The surface this nanobody covers on its target, a bacterial YkgJ family cysteine cluster protein, is built from helices and loops that mix aromatic and aliphatic side chains with several lysines and arginines.

Target sequence: MKKGIRAEIRRALSLYHRCGPALAADPQVRPRLDQYQEAICQTMALNRQLGISDACARCATTGFGSCCFLGIEHQYDYLFLLINLIFGVELPEEREIPNKCWFVGPQGCKLIARHYYCQRFLCPELKEQLGAAQCRQIREAVEAELYVGWELEQLVRLWLKVRGYNY

Starting binder: QVQLQESGGGLVQPGGSLRLSCAASGRIFDVLSASWFRQAPGKEREFVAVAFEEQGSTFYADSVQGRFTVSRDDAKNTVYLQMNSLKPEDTAVYYCAILIEDDEGWAFAYWGQGTQVTVSS

Computed backbone of the complex, before any changes:
Amino acid sequence: MKKGIRAEIRRALSLYHRCGPALAADPQVRPRLDQYQEAICQTMALNRQLGISDACARCATTGFGSCCFLGIEHQYDYLFLLINLIFGVELPEEREIPNKCWFVGPQGCKLIARHYYCQRFLCPELKEQLGAAQCRQIREAVEAELYVGWELEQLVRLWLKVRGYNY
Amino acid sequence: QVQLQESGGGLVQPGGSLRLSCAASGRIFDVLSASWFRQAPGKEREFVAVAFEEQGSTFYADSVQGRFTVSRDDAKNTVYLQMNSLKPEDTAVYYCAILIEDDEGWAFAYWGQGTQVTVSS
């Protein structure tokens, strides 16, 4: 049975309190966390350069039909939220914008590590405005980020399992 | 280009039922999620329900939990909202929104034009 987003947040916070620093400092995990964070930084820098970040922030706060719709937050489980906590994200205790994703605020998404659905969204207007080379550039960055993120997720899941933290 | 057409709205008495449909046409590779929203006069648009592609991945607003059921027929690219035990508070224009993956792996949200549901005695 899938838990609600509040339950996933509570579970992630509990794990972070119990083992977050140890997980983040582990010699096998630390390099993969760094790789993922660097990949995220590169994708975010490119999104900013191409105007994608500004368009998405405006859409999240002003538009009907934003991809940050209420309910999309259910794609995030405790483990993905734990990675965000390690990256220093402060998970909100309540929804900031009514009828939008739990994690979106007035300045855009509050998460650093974002789910594949969120990463691959490109509105038709932006896709039309970007040239083929620019679309290829951001797609390659997104795919690289997603791959590193998947590898880290598998490693963190194993790390927790071996130490008896995870179900 | 994907286009959405809602249908099934209308006037119904309290306690009655309606089934909304949202048919998608055009170039569709995968439907990643299908959602329903509603907007009553003078109020903000609000979420009603979402169905993700994973089995059992449906979520509902508290105000409709237990009364409404969202479902998908991927063979027909159609999304349904079964609305039971309708109340006057459910009166609104209902919109569907479908997140669709294209052949290059990008996801796009498409919205319907809305269908009116009126619940009154």
């Amino acid at each position: 049975m899938k838990k609600g987003i509040r339950a996933e947040i509570r579970r992630a916070l509990s794990l972070y309190h119990r083992c977050g620093p140890a997980l983040a400092a582990d010699p096998q995990v630390r390099p993969r966390l760094d790789q993922y964070q660097e990949a995220i930084c590169q994708t975010m820098a490119l999104n900013r350069q191409l105007g994608i970040s500004d368009a998405c922030a405006r859409c999240a706060t002003t538009g009907f039909g934003s991809c940050c719709f209420l309910g999309i937050e259910h794609q995030y489980d405790y483990l993905f939220l734990l990675i965000n906590l390690i990256f220093g994200v402060e998970l909100p205790e309540e929804r900031e914008i009514p009828n939008k994703c739990w994690f979106v605020g007035p300045q855009g998404c509050k998460l650093i590590a974002r789910h594949y659905y969120c990463q691959r969204f490109l509105c038709p207007e932006l896709k039309e405005q970007l040239g083929a080379a620019q679309c290829r550039q951001i797609r390659e960055a997104v795919e690289a980020e997603l791959y590193v993120g998947w590898e880290l997720e598998q490693l963190v899941r194993l790390w927790l399992k071996v130490r008896g933290y995870n179900y | 280009q994907v286009q959405l057409q809602e249908s099934g709205g209308g006037l119904v008495q309290p306690g009655g039922s309606l089934r909304l449909s949202c048919a998608a046409s055009g170039r569709i590779f995968d439907v990643l999620s299908a959602s329903w929203f509603r907007q009553a006069p003078g109020k903000e648009r609000e979420f009603v329900a979402v169905a993700f592609e994973e089995q059992g991945s449906t979520f509902y607003a508290d105000s409709v939990q237990g009364r409404f059921t969202v479902s998908r027929d991927d063979a027909k690219n159609t999304v349904y909202l079964q609305m039971n035990s309708l109340k006057p508070e459910d009166t609104a224009v209902y919109y569907c929104a479908i997140l669709i993956e294209d052949d290059e792996g990008w996801a796009f949200a498409y919205w319907g034009q809305g269908t009116q549901v009126t619940v009154s005695s």

Every structure and effect on binding described here is computed, not measured. Numbering runs sequentially along each chain, not by an antibody scheme. Each step edits the parent, the best binder so far; CDR1, CDR2 and CDR3 are its variable loops.

## Step 1: CDR2 and CDR3

Q: Binder F59 rests against target K2 and H74. Binder D102 and E104 form salt bridges with target K127, and E104 also with R139. What follows from F to P at position 59, D to A at position 102 and E to Q at position 104?

A: The variant ranks worse and is dropped. No reliable pose emerges, so lost aromatic contact, lost charge and proline's backbone constraint are only possible causes.

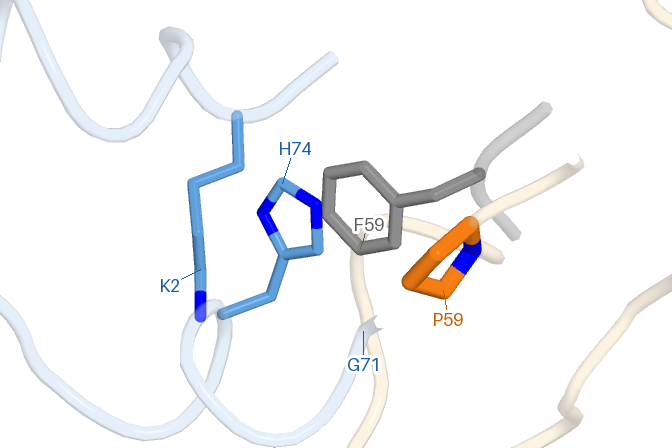
F to P at position 59, with the old side chain gray, the new one orange and target K2, G71 and H74 blue. In every panel, a dashed line is a polar contact in that particular model; a bond that most other predictions lack is treated as absent in the text.

## Step 2: Along CDR3

Q: Binder D102 pairs with target K127, while the backbones of G105 and A107 hydrogen-bond to target R120, and A107 also to L122. How do D to T at position 102, G to D at position 105 and A to L at position 107 fare?

A: Predicted affinity is about the same, and the parent stays. T102 has no steady contact, D105 pairs with target R139, and L107 meets target Y117 and R120, keeping the backbone bond to R120. Gains may offset losses.

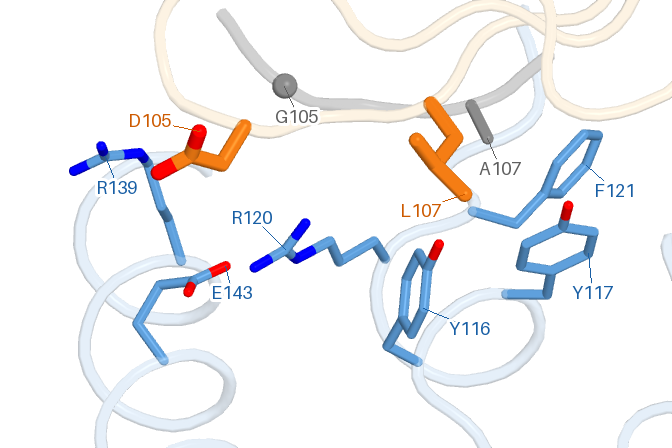
A to L at position 107 and G to D at position 105, near target Y117, R120 and R139.

## Step 3: Position 107

Q: Binder A107 bonds backbone to backbone with target R120 and L122. What does A to G at position 107 do?

A: The ranking hardly moves, and the edit is not kept. G107 only grazes target R120, F121 and L122; the contacts do not explain why this costs so little.

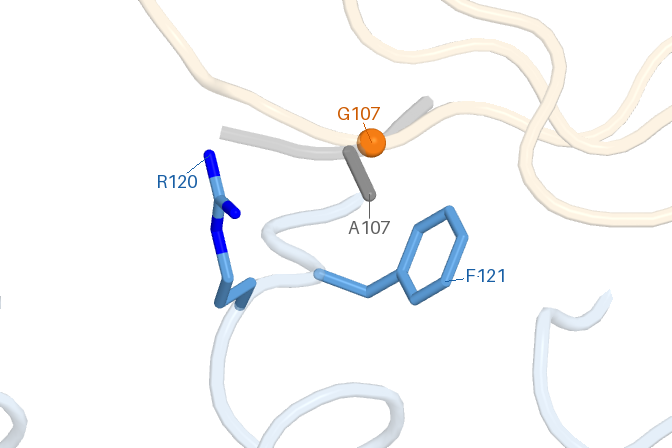
A to G at position 107, beside target R120 and F121.

## Step 4: CDR1 and CDR3

Q: Binder L32 in CDR1 leans on target Y117, and E104 pairs with target K127 and R139. What comes of L to F at position 32 and E to D at position 104?

A: The variant ranks about level with the parent, which stays. F32 contacts target Y117 and R120 and bonds to Y117 through its backbone. The shorter D104 keeps the K127 salt bridge but holds R139 by a backbone hydrogen bond. Both edits preserve the original chemistry, which may explain the tolerance.

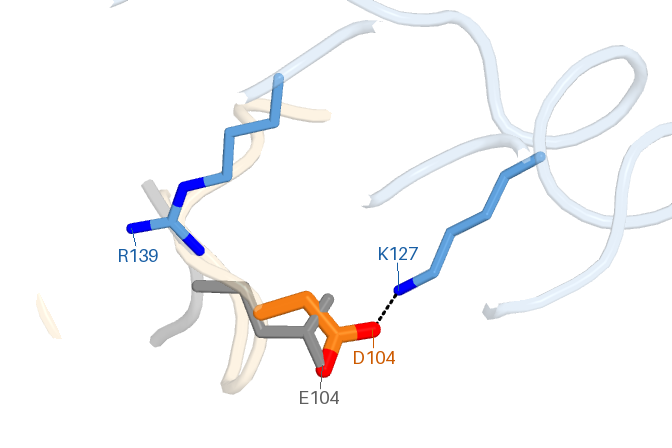
E to D at position 104, with target K127 and R139.

## Step 5: Position 109

Q: Binder A109 in CDR3 touches target F121. How does A to V at position 109 compare?

A: Predicted affinity is essentially unchanged, so alanine stays. V109 touches the same ring and finds no new partner.

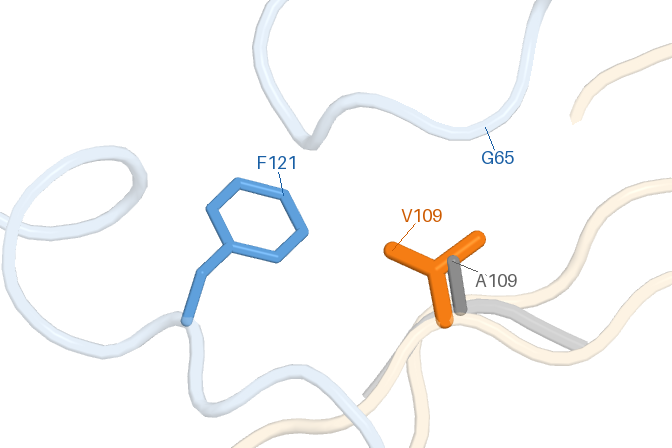
A to V at position 109, near target G65 and F121.

## Step 6: Position 32

Q: Binder L32 lies against target Y117. What is the effect of L to G at position 32?

A: The edit is computed to be unfavorable and is discarded. The variant cannot be placed with confidence. Removing the side chain probably uncovers the tyrosine ring and may loosen CDR1.

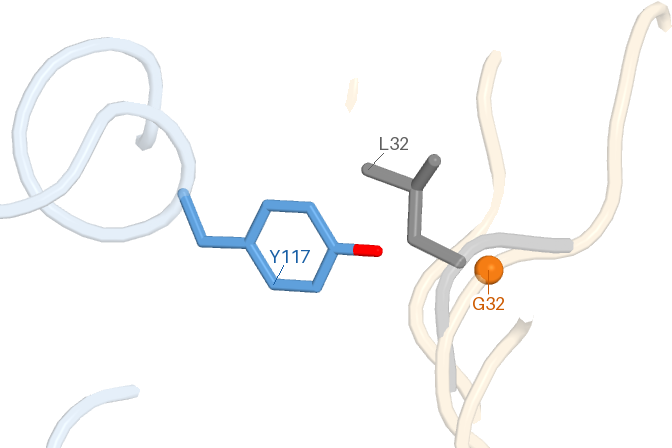
L to G at position 32, laid onto the parent's pose beside target Y117.

## Step 7: Positions 32, 34 and 107

Q: In CDR1, binder L32 touches target Y117 and A34 has no steady partner; A107 bonds to the target backbone. What about L to F at position 32, A to P at position 34 and A to F at position 107?

A: Predicted affinity is lower, and the parent stays. The pose is uncertain. Since F32 is tolerated in step 4, proline distorting CDR1 is plausible, but no edit is isolated.

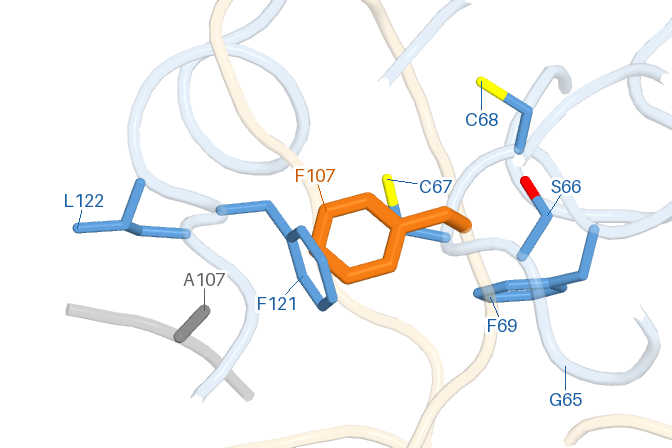
A to F at position 107, laid onto the parent's pose near target F69, F121 and L122.

## Step 8: Positions 59, 102 and 108

Q: Binder F59 touches target K2 and H74, D102 pairs with target K127, and F108 in CDR3 covers target L122, C123, P124 and K127. How do F to Y at position 59, D to W at position 102 and F to V at position 108 fare?

A: They rank worse and are set aside. Without a trustworthy pose the cause is unclear, though valine may be too small to replace the ring at 108.

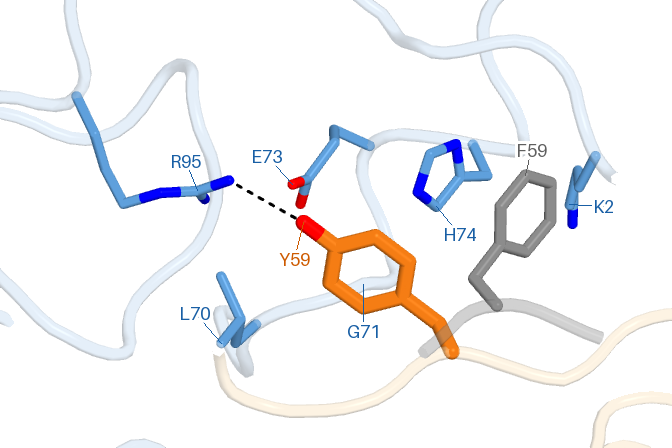
F to Y at position 59, near target K2, E73 and H74.

## Step 9: Neighbors in CDR3

Q: Binder F108 covers target L122 through P124 and K127, and A109 touches target F121. What follows from F to Y at position 108 and A to L at position 109?

A: The pair ranks better and becomes the parent. Y108 rests on target P124 and K127 and hydrogen-bonds to K127. L109 reaches target F69 as well as F121, and binder L99 gains contact with target Y117. The added polar bond, fuller hydrophobic packing or both may be responsible.

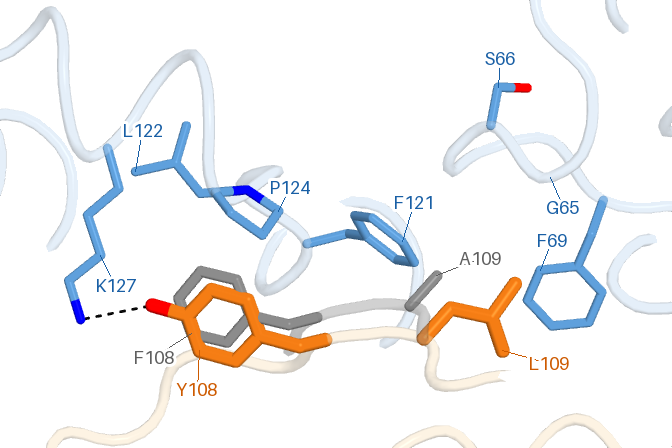
F to Y at position 108 and A to L at position 109, with target F69, F121, P124 and K127.

## Step 10: Positions 35 and 101

Q: Binder S35 in CDR1 grazes target F69, and E101 in CDR3 forms a salt bridge with target R120. What do S to P at position 35 and E to Y at position 101 do?

A: Predicted affinity barely shifts, and neither is kept. P35 settles against F69 and Y101 against R120, but binder Y108 and L109 lose packing with target K127 and F121, respectively. New packing may balance these losses and the missing salt bridge.

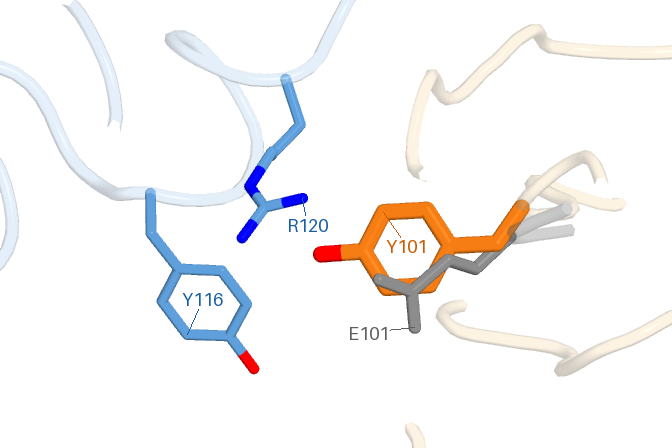
E to Y at position 101, beside target Y116 and R120.

## Step 11: Position 105

Q: In this parent, binder G105 in CDR3 only brushes target R120. How does G to W at position 105 fare?

A: Predicted affinity is far higher, making this the new parent. W105 lies against target R120, R139, V142 and E143 and bonds to R120 through its backbone. Binder W106 also gains contact with target K127. The broad indole ring probably fills unused space, burying valine and the nonpolar stretches of the charged side chains.

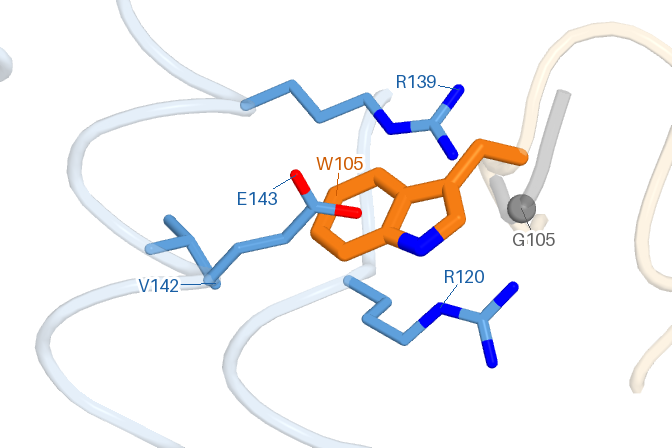
G to W at position 105, among target R120, R139, V142 and E143.

## Step 12: Positions 52, 104 and 107

Q: Binder F52 in CDR2 contacts target I72, Q75 and Y117, E104 pairs with target K127, and A107 bonds to the target backbone. What comes of F to W at position 52, E to D at position 104 and A to F at position 107?

A: The combination is computed to be unfavorable and is dropped. W52 adds target F69, D104 keeps its salt bridge, and F107 meets target Y116, Y117 and R120 but loses the backbone bond to L122. Binder L32 and E53 lose hydrogen bonds to Y117, so the larger rings may displace their neighbors.

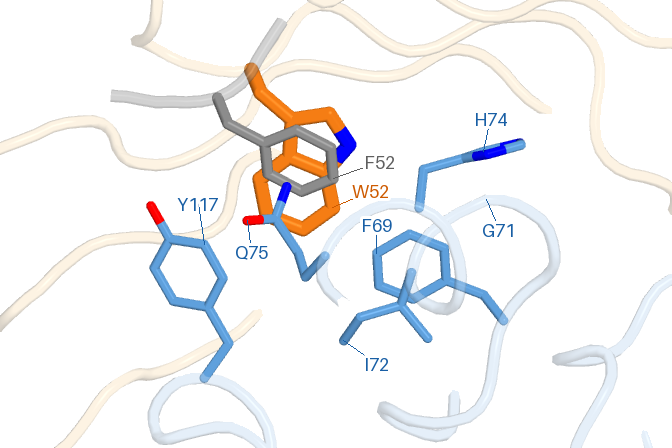
F to W at position 52, with target F69, I72, Q75 and Y117.

## Step 13: Positions 52, 54 and 107

Q: Binder F52 and A107 have those same starting contacts, and E54 in CDR2 has no steady partner. What about F to W at position 52, E to V at position 54 and A to F at position 107?

A: The ranking is about even, so the parent stays. W52 again adds target F69, while V54 finds no partner. F107 touches target Y116, Y117, R120 and F121 and retains the backbone bonds to R120 and L122, possibly part of the difference from step 12.

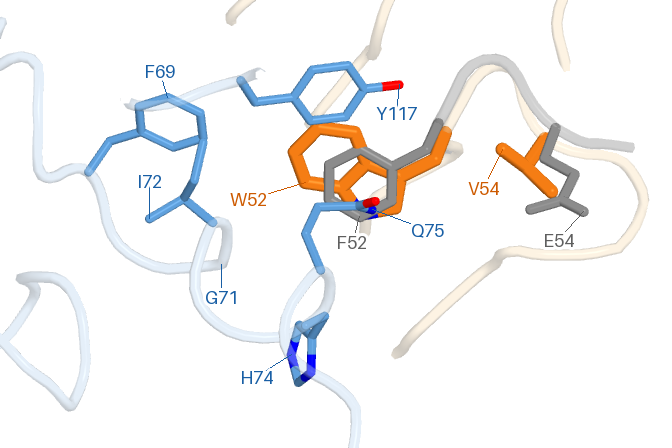
F to W at position 52 and E to V at position 54, with target F69, Q75 and Y117.

## Step 14: Positions 30, 55 and 107

Q: Binder D30 in CDR1 and Q55 in CDR2 lack steady contacts, and A107 bonds to target R120 and L122. How do D to G at position 30, Q to D at position 55 and A to F at position 107 compare?

A: Together they are computed to be favorable and are carried forward. G30 stays unengaged, D55 forms a salt bridge with target K2, and F107 covers target Y116, Y117 and R120 with its backbone bonds intact. The charge pair and aromatic packing plausibly help, but neither is tested alone.

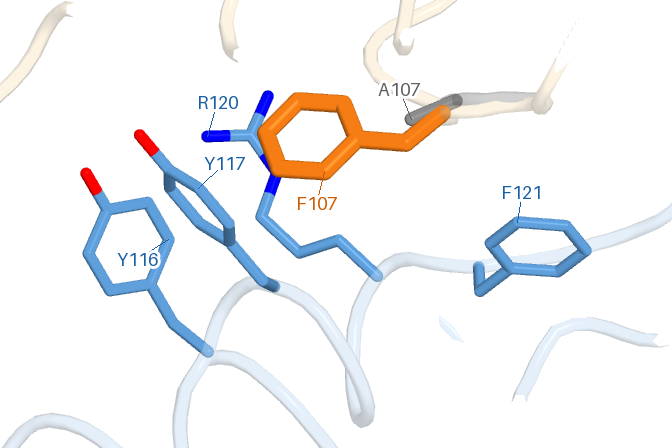
A to F at position 107, beside target Y116, Y117, R120 and F121.

## Step 15: Positions 35, 57 and 101

Q: Binder S35 grazes target F69, S57 in CDR2 brushes target K2, and E101 pairs with target R120. What follows from S to P at position 35, S to T at position 57 and E to I at position 101?

A: The variant ranks far worse and is discarded. P35 contacts F69 and T57 contacts K2, but I101 scarcely reaches R120 and binder D55 loses its pairing with K2. The lost salt bridges may explain the drop; unlike tyrosine in step 10, isoleucine offers little packing in return.

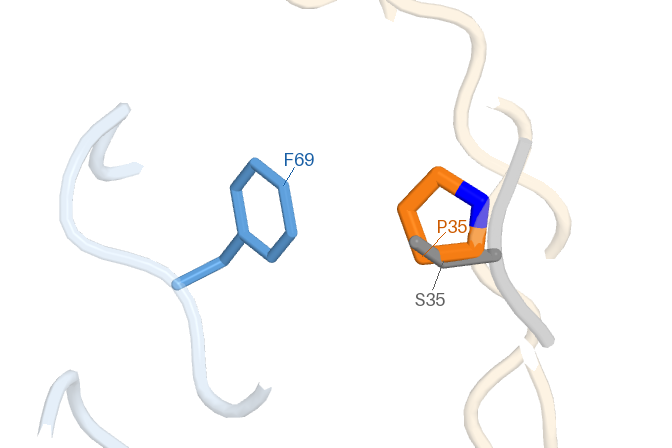
S to P at position 35, next to target F69.

## Step 16: Positions 32, 52 and 104

Q: Binder L32 touches and hydrogen-bonds to target Y117, F52 now contacts target H74, Q75 and Y117, and E104 pairs with target K127. What do L to V at position 32, F to W at position 52 and E to K at position 104 do?

A: Predicted affinity is lower, and the parent stays. V32 touches Y117 without the bond, W52 meets target I72 and Y117, and K104 only grazes target R139. A positive charge probably suits this basic patch poorly, though the other edits may contribute.

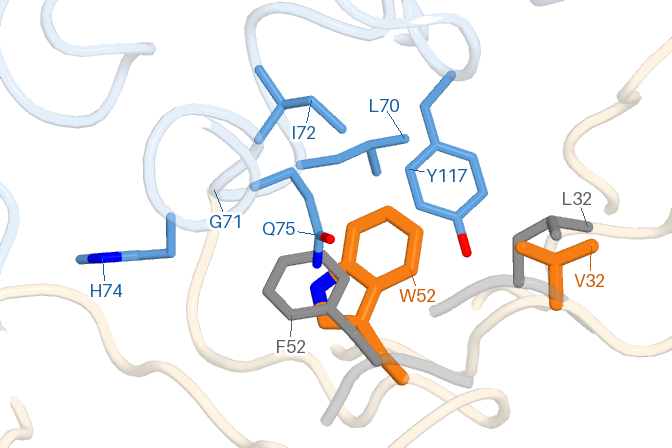
F to W at position 52 and L to V at position 32, near target I72 and Y117.

## Step 17: Position 52

Q: Binder F52 sits against target H74, Q75 and Y117. What is the effect of F to Q at position 52?

A: The edit ranks worse and is not kept. Q52 hydrogen-bonds to target Q75, but the ring's packing disappears, as does the salt bridge from binder D55 to target K2. A polar bond apparently cannot replace the aromatic surface.

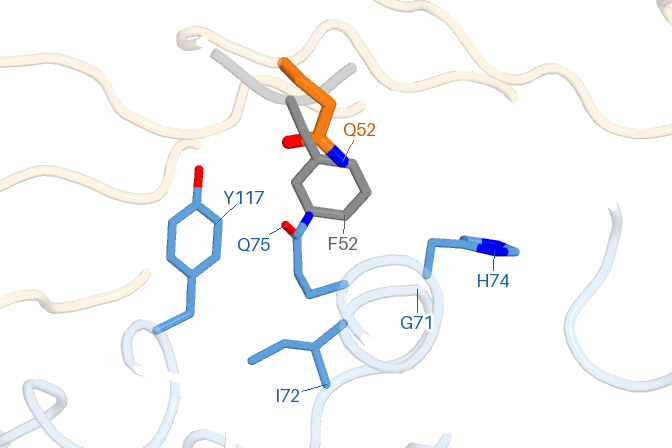
F to Q at position 52, with target H74, Q75 and Y117.

## What this target wants

The best design comes from step 14 and ranks far better than the start, with a confidently predicted interface. It carries G30, D55, W105, F107, Y108 and L109.

Final binder: QVQLQESGGGLVQPGGSLRLSCAASGRIFGVLSASWFRQAPGKEREFVAVAFEEDGSTFYADSVQGRFTVSRDDAKNTVYLQMNSLKPEDTAVYYCAILIEDDEWWFYLYWGQGTQVTVSS

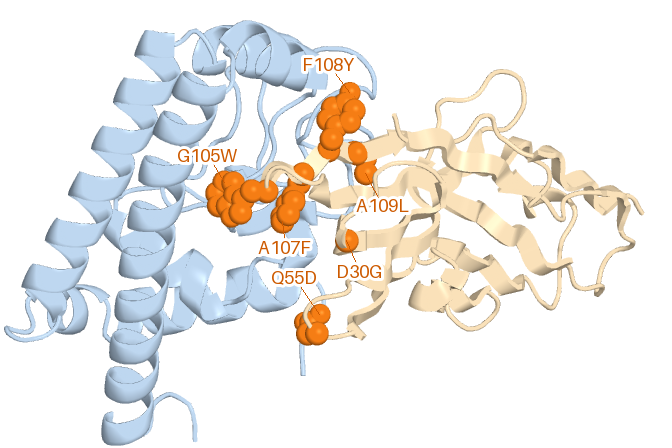
The final complex, with the target pale blue, the binder pale orange and side chains that differ from the start as orange spheres.

The predictions favor a CDR3 rich in large hydrophobic side chains. The clearest case is tryptophan at 105, against target R120, R139, V142 and E143, beside the unedited binder W106. Binder F107 against target Y116 and Y117, Y108 against target P124, and L109 against target F69 and F121 extend that surface, although each is favored only in combination.

They also favor a sizable hydrophobic residue at 32 and phenylalanine at 52 around target Y117, with acids facing the target's positive charges: 55 toward K2, 101 toward R120, and 102 and 104 toward K127. The acids at 101 and 102 can be lost in variants that gain other contacts.

The predictions argue most directly against glycine at 32 and glutamine at 52. With less certainty, because the edits come in groups, they discourage replacing F59, shrinking 108, or placing proline at 34, isoleucine at 101 or lysine at 104. Bulk alone is no guide: no variant with tryptophan at 52 ranks better than its parent.